# Substitutions in a minibinder against a Bacillales L,D-TPase domain

A phenylalanine on a β-strand of the target, an L,D-TPase catalytic domain-containing protein from Bacillales, plays a double role at this site: its backbone pairs with a binder strand while its side chain meets a binder helix. The binder is an 88-residue miniprotein. All structures are predictions, and all outcomes come from scoring their interfaces rather than from measurement.

Target sequence: MIGRGGMGKEKEGDGKTPEGLFKLGKTFGASAKPPGLKMPYTITDSSDYWIDDPESRDYNRWIRTDGDPSRLWNSFERLKQPLYRYAMVIEYNTHPIVAGKGSAIFLHLWRSASQPTAGCVAISESTMLKLMGRLDSAREPMIFMSNR

Starting binder: QYEFFEEDDDNPKLLDLKLGEILRRLLESKEPKHQELLDIIFNSKDLEEIEKANREIKKLVESSPEYKKLAEKEPNDDFIYGFQKLPQ

Predicted complex (target, then binder):
């Protein structure tokens, strides 16, 4: 599933999925590293956040803190959550990062095949595990996203 | 040169074999214009340049006769492809 606003992300909060060709970045999840994965993988806990506050110096970055995130940022995602049992970064607006252009674009698990996202790409757990069993960071994994 | 991840029953939109072939032709193209676009995608540090390159990639995909036939048959579908280089 893709974002509820469709494709063609232009700014933070538009509910759209980016269009085009992007690198797949690091993988993460609340679960242990899947067997066979040759990507960097980080097990997340309650101290892991992704910052989607466009006014923050930390915008569109993974930040780890034990403190109260609402004291640091006006907006953020918790990376320990059910849909991020297995996930990976889609490298949209990450190198470089431009404030407000959109953040936190992940490939993650869906609740259902019919439920849209806020701009991420959602797939089934079985597809995610098959994909993770084949991914290899040395082979420069990529994703292409487009509509008709 | 590239391995594409196969479509499965749970996620039929992850790969569309016809659009996957269009993208493979672009990725494997020896046309200097196509290679320049891909170089921008992989190596540029200018977001406007990357966005422009991605718009050109979309235009190249959409100009294919195979894409035009798909658009007539199945309007309003989204396409998502994962792929990586073949091992050395």
């Amino acid at each position: 599933m893709i974002g509820r606003g469709g494709m063609g992300k232009e700014k933070e909060g538009d509910g759209k999925t980016p269009e085009g060709l992007f690198k797949l970045g690091k993988t993460f999840g609340a679960s242990a590293k899947p067997p066979g994965l040759k990507m960097p993988y980080t097990i997340t806990d309650s101290s892991d956040y992704w910052i989607d506050d466009p006014e923050s110096r930390d915008y569109n970055r993974w930040i780890r803190t034990d403190g109260d995130p609402s004291r640091l940022w006006n907006s953020f995602e918790r990376l320990k959550q059910p849909l991020y049992r297995y996930a990976m970064v889609i490298e949209y607006n990450t190198h470089p990062i431009v404030a407000g252009k959109g953040s936190a674009i992940f490939l993650h698990l869906w609740r259902s095949a019919s439920q849209p996202t806020a701009g991420c790409v959602a797939i089934s757990e079985s597809t995610m595990l098959k994909l993770m069993g084949r991914l290899d960071s040395a082979r420069e994994p990529m994703i292409f996203m487009s509509n008709r | 040169q590239y391995e594409f991840f196969e479509e499965d029953d749970d996620n039929p939109k992850l790969l569309d074999l016809k659009l996957g072939e269009i993208l493979r032709r672009l990725l494997e193209s020896k046309e200097p214009k196509h290679q320049e676009l891909l170089d921008i995608i992989f190596n540029s540090k200018d977001l406007e340049e990357i966005e422009k390159a991605n718009r050109e990639i979309k235009k190249l995909v959409e100009s294919s006769p195979e894409y035009k036939k798909l658009a007539e048959k199945e309007p309003n579908d989204d396409f998502i492809y994962g792929f990586q280089k073949l091992p050395q």

The phenylalanine is target Phe144, and the binder's second strand runs alongside it, pairing with target Met142 through Ser146. Binder helices cover target Leu21, while the binder's N-terminal region lies against the target helix bearing Thr127 and Leu131. Each round is compared with the parent, the best design so far.

## Round 1: Asn11→Asp/Asn54→Leu

Asn11→Asp/Asn54→Leu is strongly disfavored by the calculation. In the parent, loop residue Asn11 rests on target Trp110 and Ile123 and hydrogen-bonds to Ser124 and Thr127. Binder Asn54, in helix 3, bonds to the backbone of target Leu21. The variant cannot be placed reliably on the target. A poorly accommodated charge or the loss of a polar anchor could be responsible, but neither substitution is isolated.

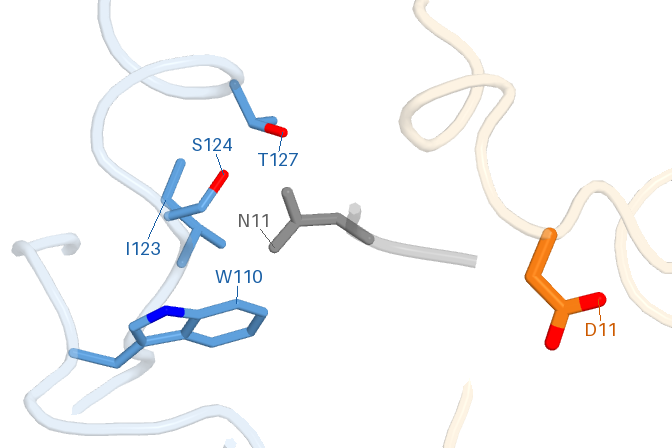
Asn11→Asp is overlaid on the parent's pose, with the old side chain gray, the new one orange, and target Trp110, Ile123, Ser124 and Thr127 blue. These views use one predicted model apiece and draw its polar contacts as dashes; a bond that most other predictions lack is treated as absent in the text.

## Round 2: Phe83→Ser

Phe83→Ser, in strand 2, is predicted to diminish binding. The phenylalanine lies against target Leu21 and Met142 and pairs with the Met142 backbone, whereas serine holds no lasting contact. The binder shifts, and its Asn11 loses contact with target Ile123 and Thr127. The large nonpolar ring probably helps seat the whole binder.

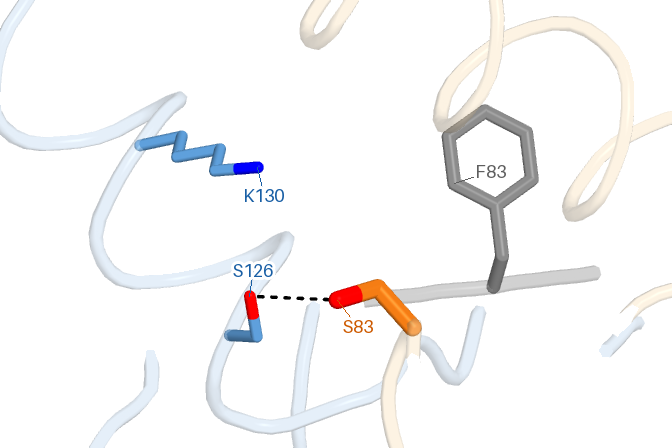
Phe83→Ser is shown with the parent overlaid on the new pose, near target Ser126 and Lys130.

## Round 3: Ser64→Thr

Ser64→Thr leaves the score essentially unchanged. Neither loop residue engages the target. Elsewhere, binder Phe83 gains target Ile143, while binder Asn11 loses its packing against target Trp110 and Ile123 and its bond to Thr127.

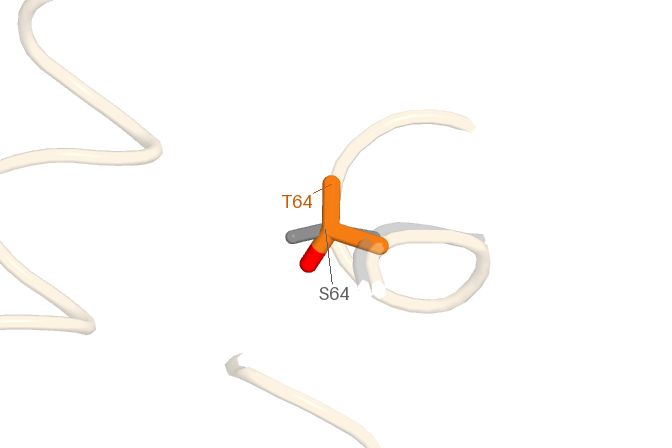
Ser64→Thr is shown with no target residue close enough to draw.

## Round 4: Leu86→Ser

The calculation is indifferent to Leu86→Ser. Both side chains only graze target Arg139 from the binder's C-terminal loop, so hydrophobicity seems to matter little here.

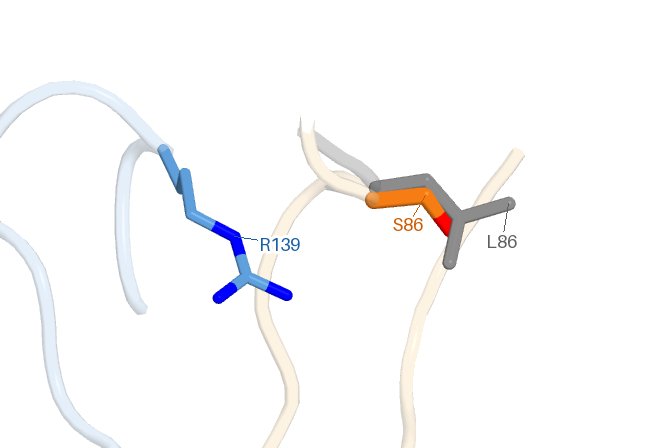
Leu86→Ser appears beside target Arg139.

## Round 5: Ile57→Glu

With Ile57→Glu, in helix 3, the modelled interaction gets weaker. Isoleucine lightly touches target Leu21 and Phe144; glutamate keeps neither contact, and binder Lys58 loses its hydrogen bond to target Asn147. A carboxylate is probably ill suited to the edge of this nonpolar patch.

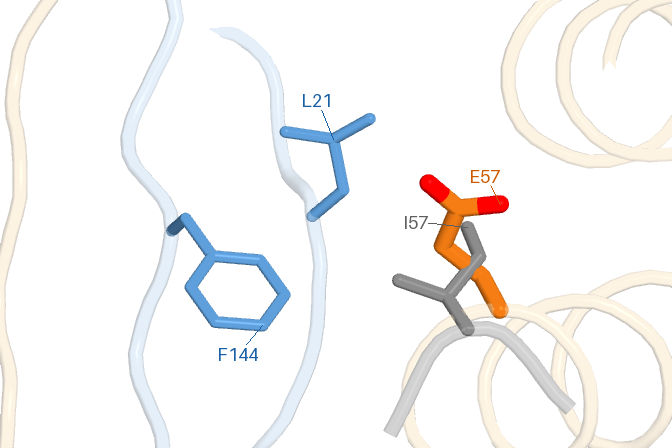
Ile57→Glu is shown with target Leu21 and Phe144.

## Round 6: Glu74→Gln

Glu74→Gln is expected to leave affinity about the same. A hydrogen bond from this loop's backbone to target Arg148 gives way to a glancing contact, suggesting that neither the bond nor the charge contributes much.

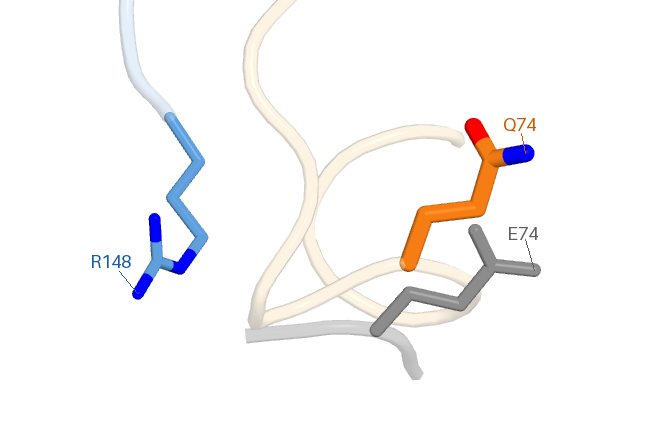
Glu74→Gln appears next to target Arg148.

## Round 7: Leu14→Tyr

Leu14→Tyr scores on a par with the parent. The loop leucine brushes target Thr127, while tyrosine hydrogen-bonds to the backbone of target Met1. A bond to a potentially mobile chain end may be worth little.

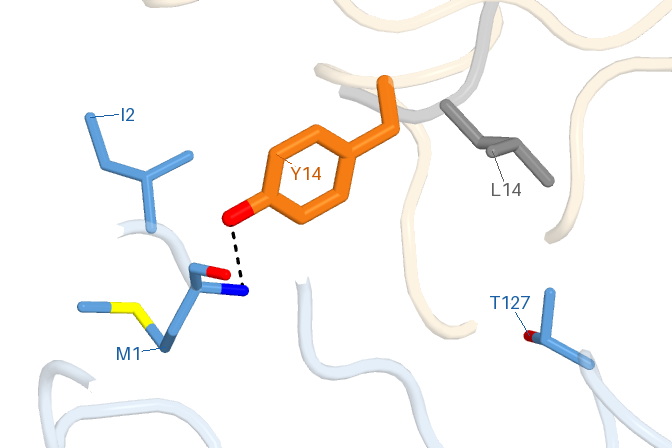
Leu14→Tyr is shown with target Met1, Ile2 and Thr127.

## Round 8: Glu3→Ser/Lys58→Asn

Glu3→Ser/Lys58→Asn has no clear effect on predicted binding. In strand 1, salt bridges to target Arg134 and Arg139 are replaced by a hydrogen bond to Arg139. In helix 3, asparagine hydrogen-bonds to target Glu19, where lysine forms a salt bridge and also reaches target Asn147. These ion pairs appear dispensable, although the substitutions could offset each other. The starting design remains the parent.

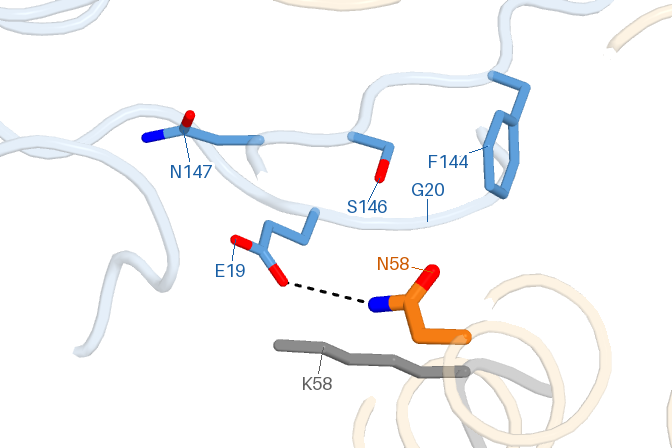
Lys58→Asn is shown among target Glu19, Gly20, Phe144, Ser146 and Asn147.

## Round 9: Tyr81→Ile

Tyr81→Ile is superior by the score and becomes the parent. This strand 2 position keeps its backbone pairing with target Phe144 but loses the aromatic packing, and binder Ala71 gains contact with target Arg148. The contacts do not readily explain the result; β-branched isoleucine may help hold the strand in its pairing conformation.

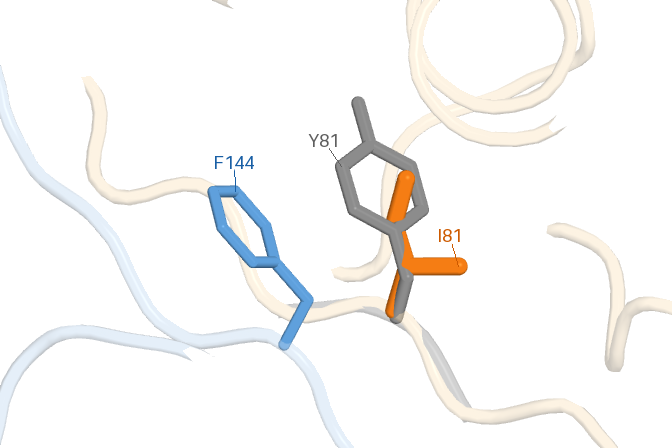
Tyr81→Ile appears beside target Phe144.

## Round 10: Gly82→Val

Gly82→Val is predicted to boost binding and is carried forward. Glycine only skims target Met142 and Ile143, whereas valine packs against target Leu131 and Ile143. Along the same strand, binder Phe79 gains target Asn147, and binder Gln84 gains target Leu135. Valine plausibly fills a nonpolar gap between the target's helix and strand while stiffening the binder backbone.

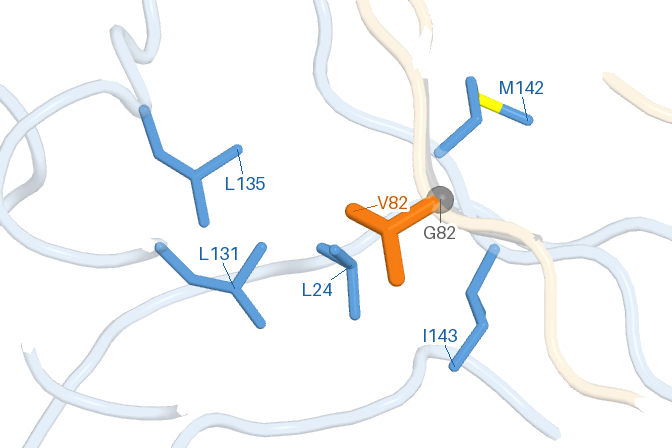
Gly82→Val is shown with target Leu24, Leu131, Leu135, Met142 and Ile143.

## Round 11: Glu48→Lys

Glu48→Lys is neither favored nor disfavored by the calculation. This helix 3 position makes no persistent target contact with either charge, which probably explains its tolerance.

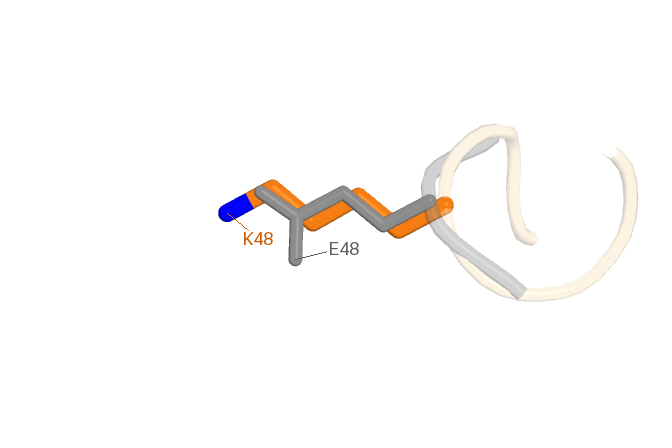
Glu48→Lys is shown with no target residue in drawing range.

## Round 12: Lys45→Gln

The modelled interaction holds steady with Lys45→Gln. Both residues sit in a peripheral loop and make only marginal contact with target Pro96.

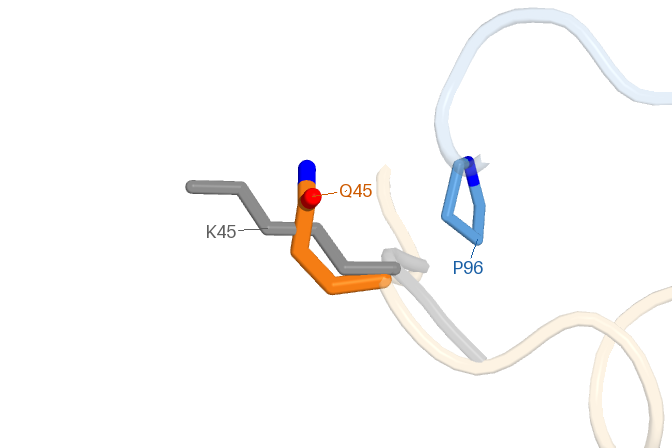
Lys45→Gln appears near target Pro96.

## Round 13: Lys58→Val

Lys58→Val is expected to enhance affinity and joins the parent. Valine gives up the salt bridge to target Glu19 and the bond to Asn147, but still packs against Glu19 and now meets Phe144. Among other changes, binder Ile57 settles on target Leu21, and binder Val61 on target Phe144. Since polar asparagine brings no gain in the paired substitution of round 8, the benefit likely comes from nonpolar packing rather than charge removal alone.

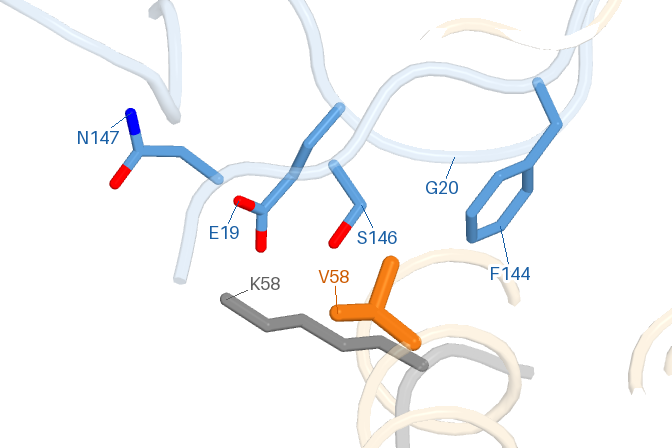
Lys58→Val is shown among target Glu19, Gly20, Phe144, Ser146 and Asn147.

## Round 14: Leu15→Phe/Ser64→Thr

With Leu15→Phe/Ser64→Thr, the modelled interaction gets stronger, and both loop substitutions are kept. Phenylalanine reaches target Thr127, where leucine has no stable contact. Binder Asp8 also gains target Lys130, and binder Val82 gains target Leu24. Binder Thr64 stays clear of the target and is neutral alone on the earlier parent of round 3, so the added ring is the likelier cause.

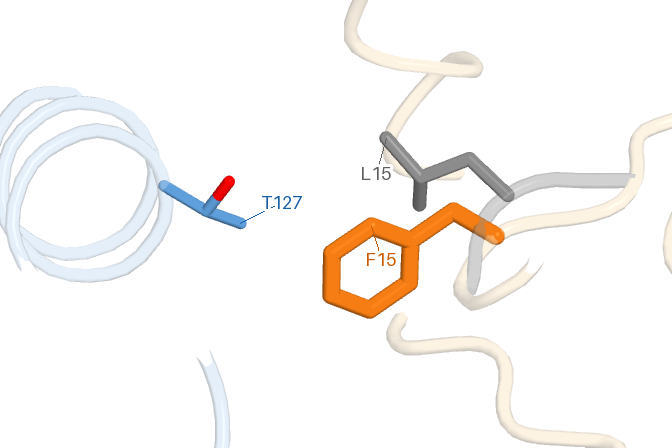
Leu15→Phe appears beside target Thr127.

## Round 15: Asp77→Leu/Asp78→Pro

Asp77→Leu/Asp78→Pro ties roughly with the parent by the score. At the entry to strand 2, leucine, like aspartate, scarcely reaches target Asn147 and Arg148, while proline rests against target Ile2. Added nonpolar surface near the target's termini seems to offer little.

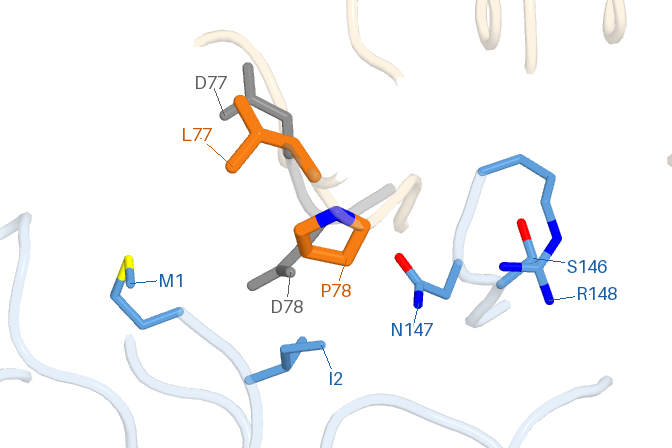
Asp77→Leu/Asp78→Pro is shown with target Met1, Ile2, Ser146, Asn147 and Arg148.

## Round 16: Asp77→Gly

Asp77→Gly makes no appreciable difference to predicted binding. Glycine turns a faint contact into a backbone hydrogen bond with target Arg148, but greater loop flexibility may cancel any benefit.

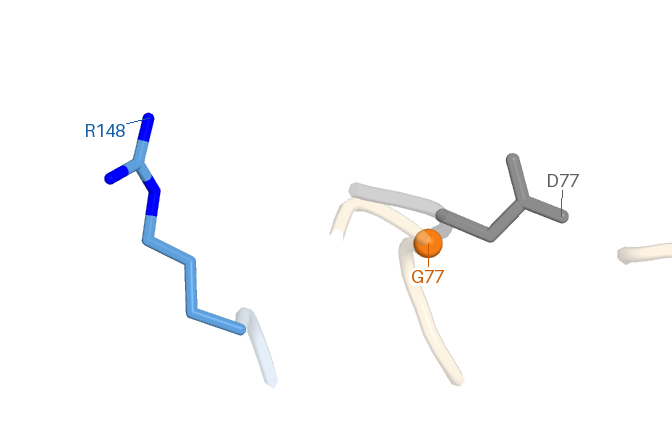
Asp77→Gly appears next to target Arg148.

## Round 17: Asp8→Glu

Computed affinity stays about level with Asp8→Glu. The loop aspartate hydrogen-bonds to target Thr127 and forms a salt bridge with Lys130; the longer glutamate does neither. Binder Glu7 takes up contact with both target residues, perhaps compensating, while binder Asn11 loses its bonds to target Ser124 and Thr127.

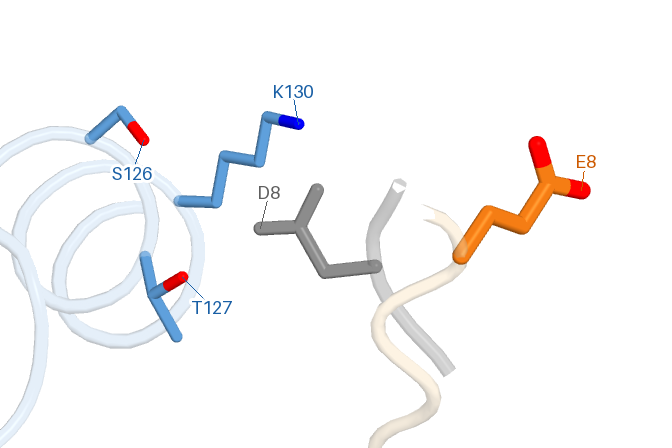
Asp8→Glu is shown with target Ser126, Thr127 and Lys130.

## Round 18: Glu74→Asp

Glu74→Asp is neutral in the calculation, and the parent stands. Either acid makes only passing contact with target Arg148, consistent with this loop position's tolerance of glutamine.

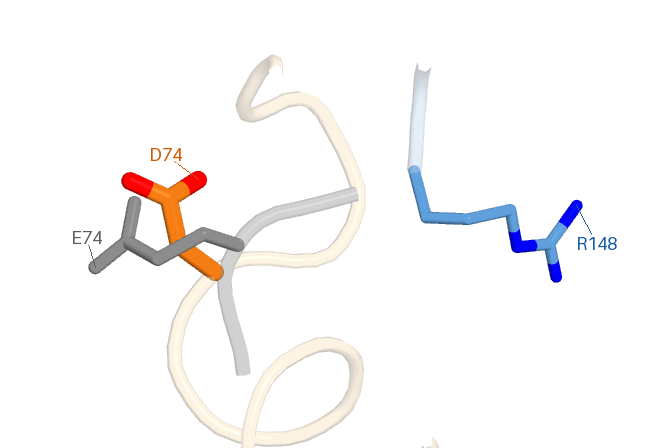
Glu74→Asp appears beside target Arg148.

## The resulting design

The best design overall is that of round 14, which carries Leu15→Phe/Lys58→Val/Ser64→Thr/Tyr81→Ile/Gly82→Val. It is far superior to the starting design by the score, and its interface is predicted with confidence.

Final binder: QYEFFEEDDDNPKLFDLKLGEILRRLLESKEPKHQELLDIIFNSKDLEEIEKANREIVKLVESTPEYKKLAEKEPNDDFIIVFQKLPQ

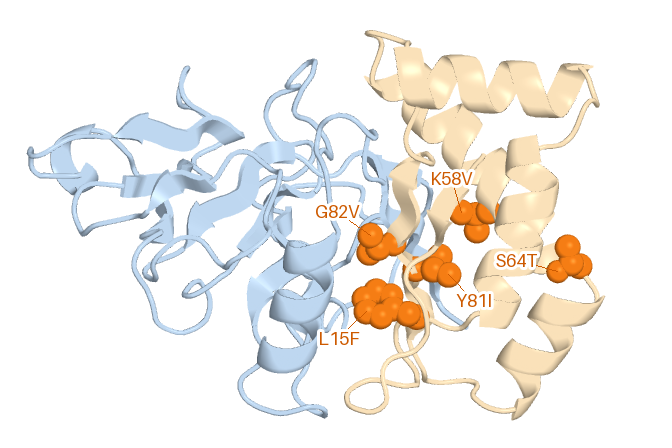
The whole final complex is shown with the target pale blue, the binder pale orange, and side chains that differ from the start as orange spheres.

## What the target wants from a binder

The predictions favor a binder strand paired with target Met142 through Ser146 and supported by nonpolar side chains. On that strand, they prefer β-branched isoleucine at position 81, valine at 82 facing target Leu24, Leu131 and Ile143, and phenylalanine at 83 over target Leu21 and Met142. In binder helix 3, they favor aliphatic residues at 57 and 58 to cover target Leu21 and Phe144. An aromatic ring at binder position 15, against target Thr127, probably adds to the interface.

The calculations argue against a small polar residue at binder position 83, a negative charge at 57, and the combination Asn11→Asp/Asn54→Leu, so keeping both asparagines is the cautious choice. Changing peripheral charges or adding hydrogen bonds to the target's termini brings no clear predicted gain. The modelled interface benefits most from nonpolar side chains on and beside the paired strands.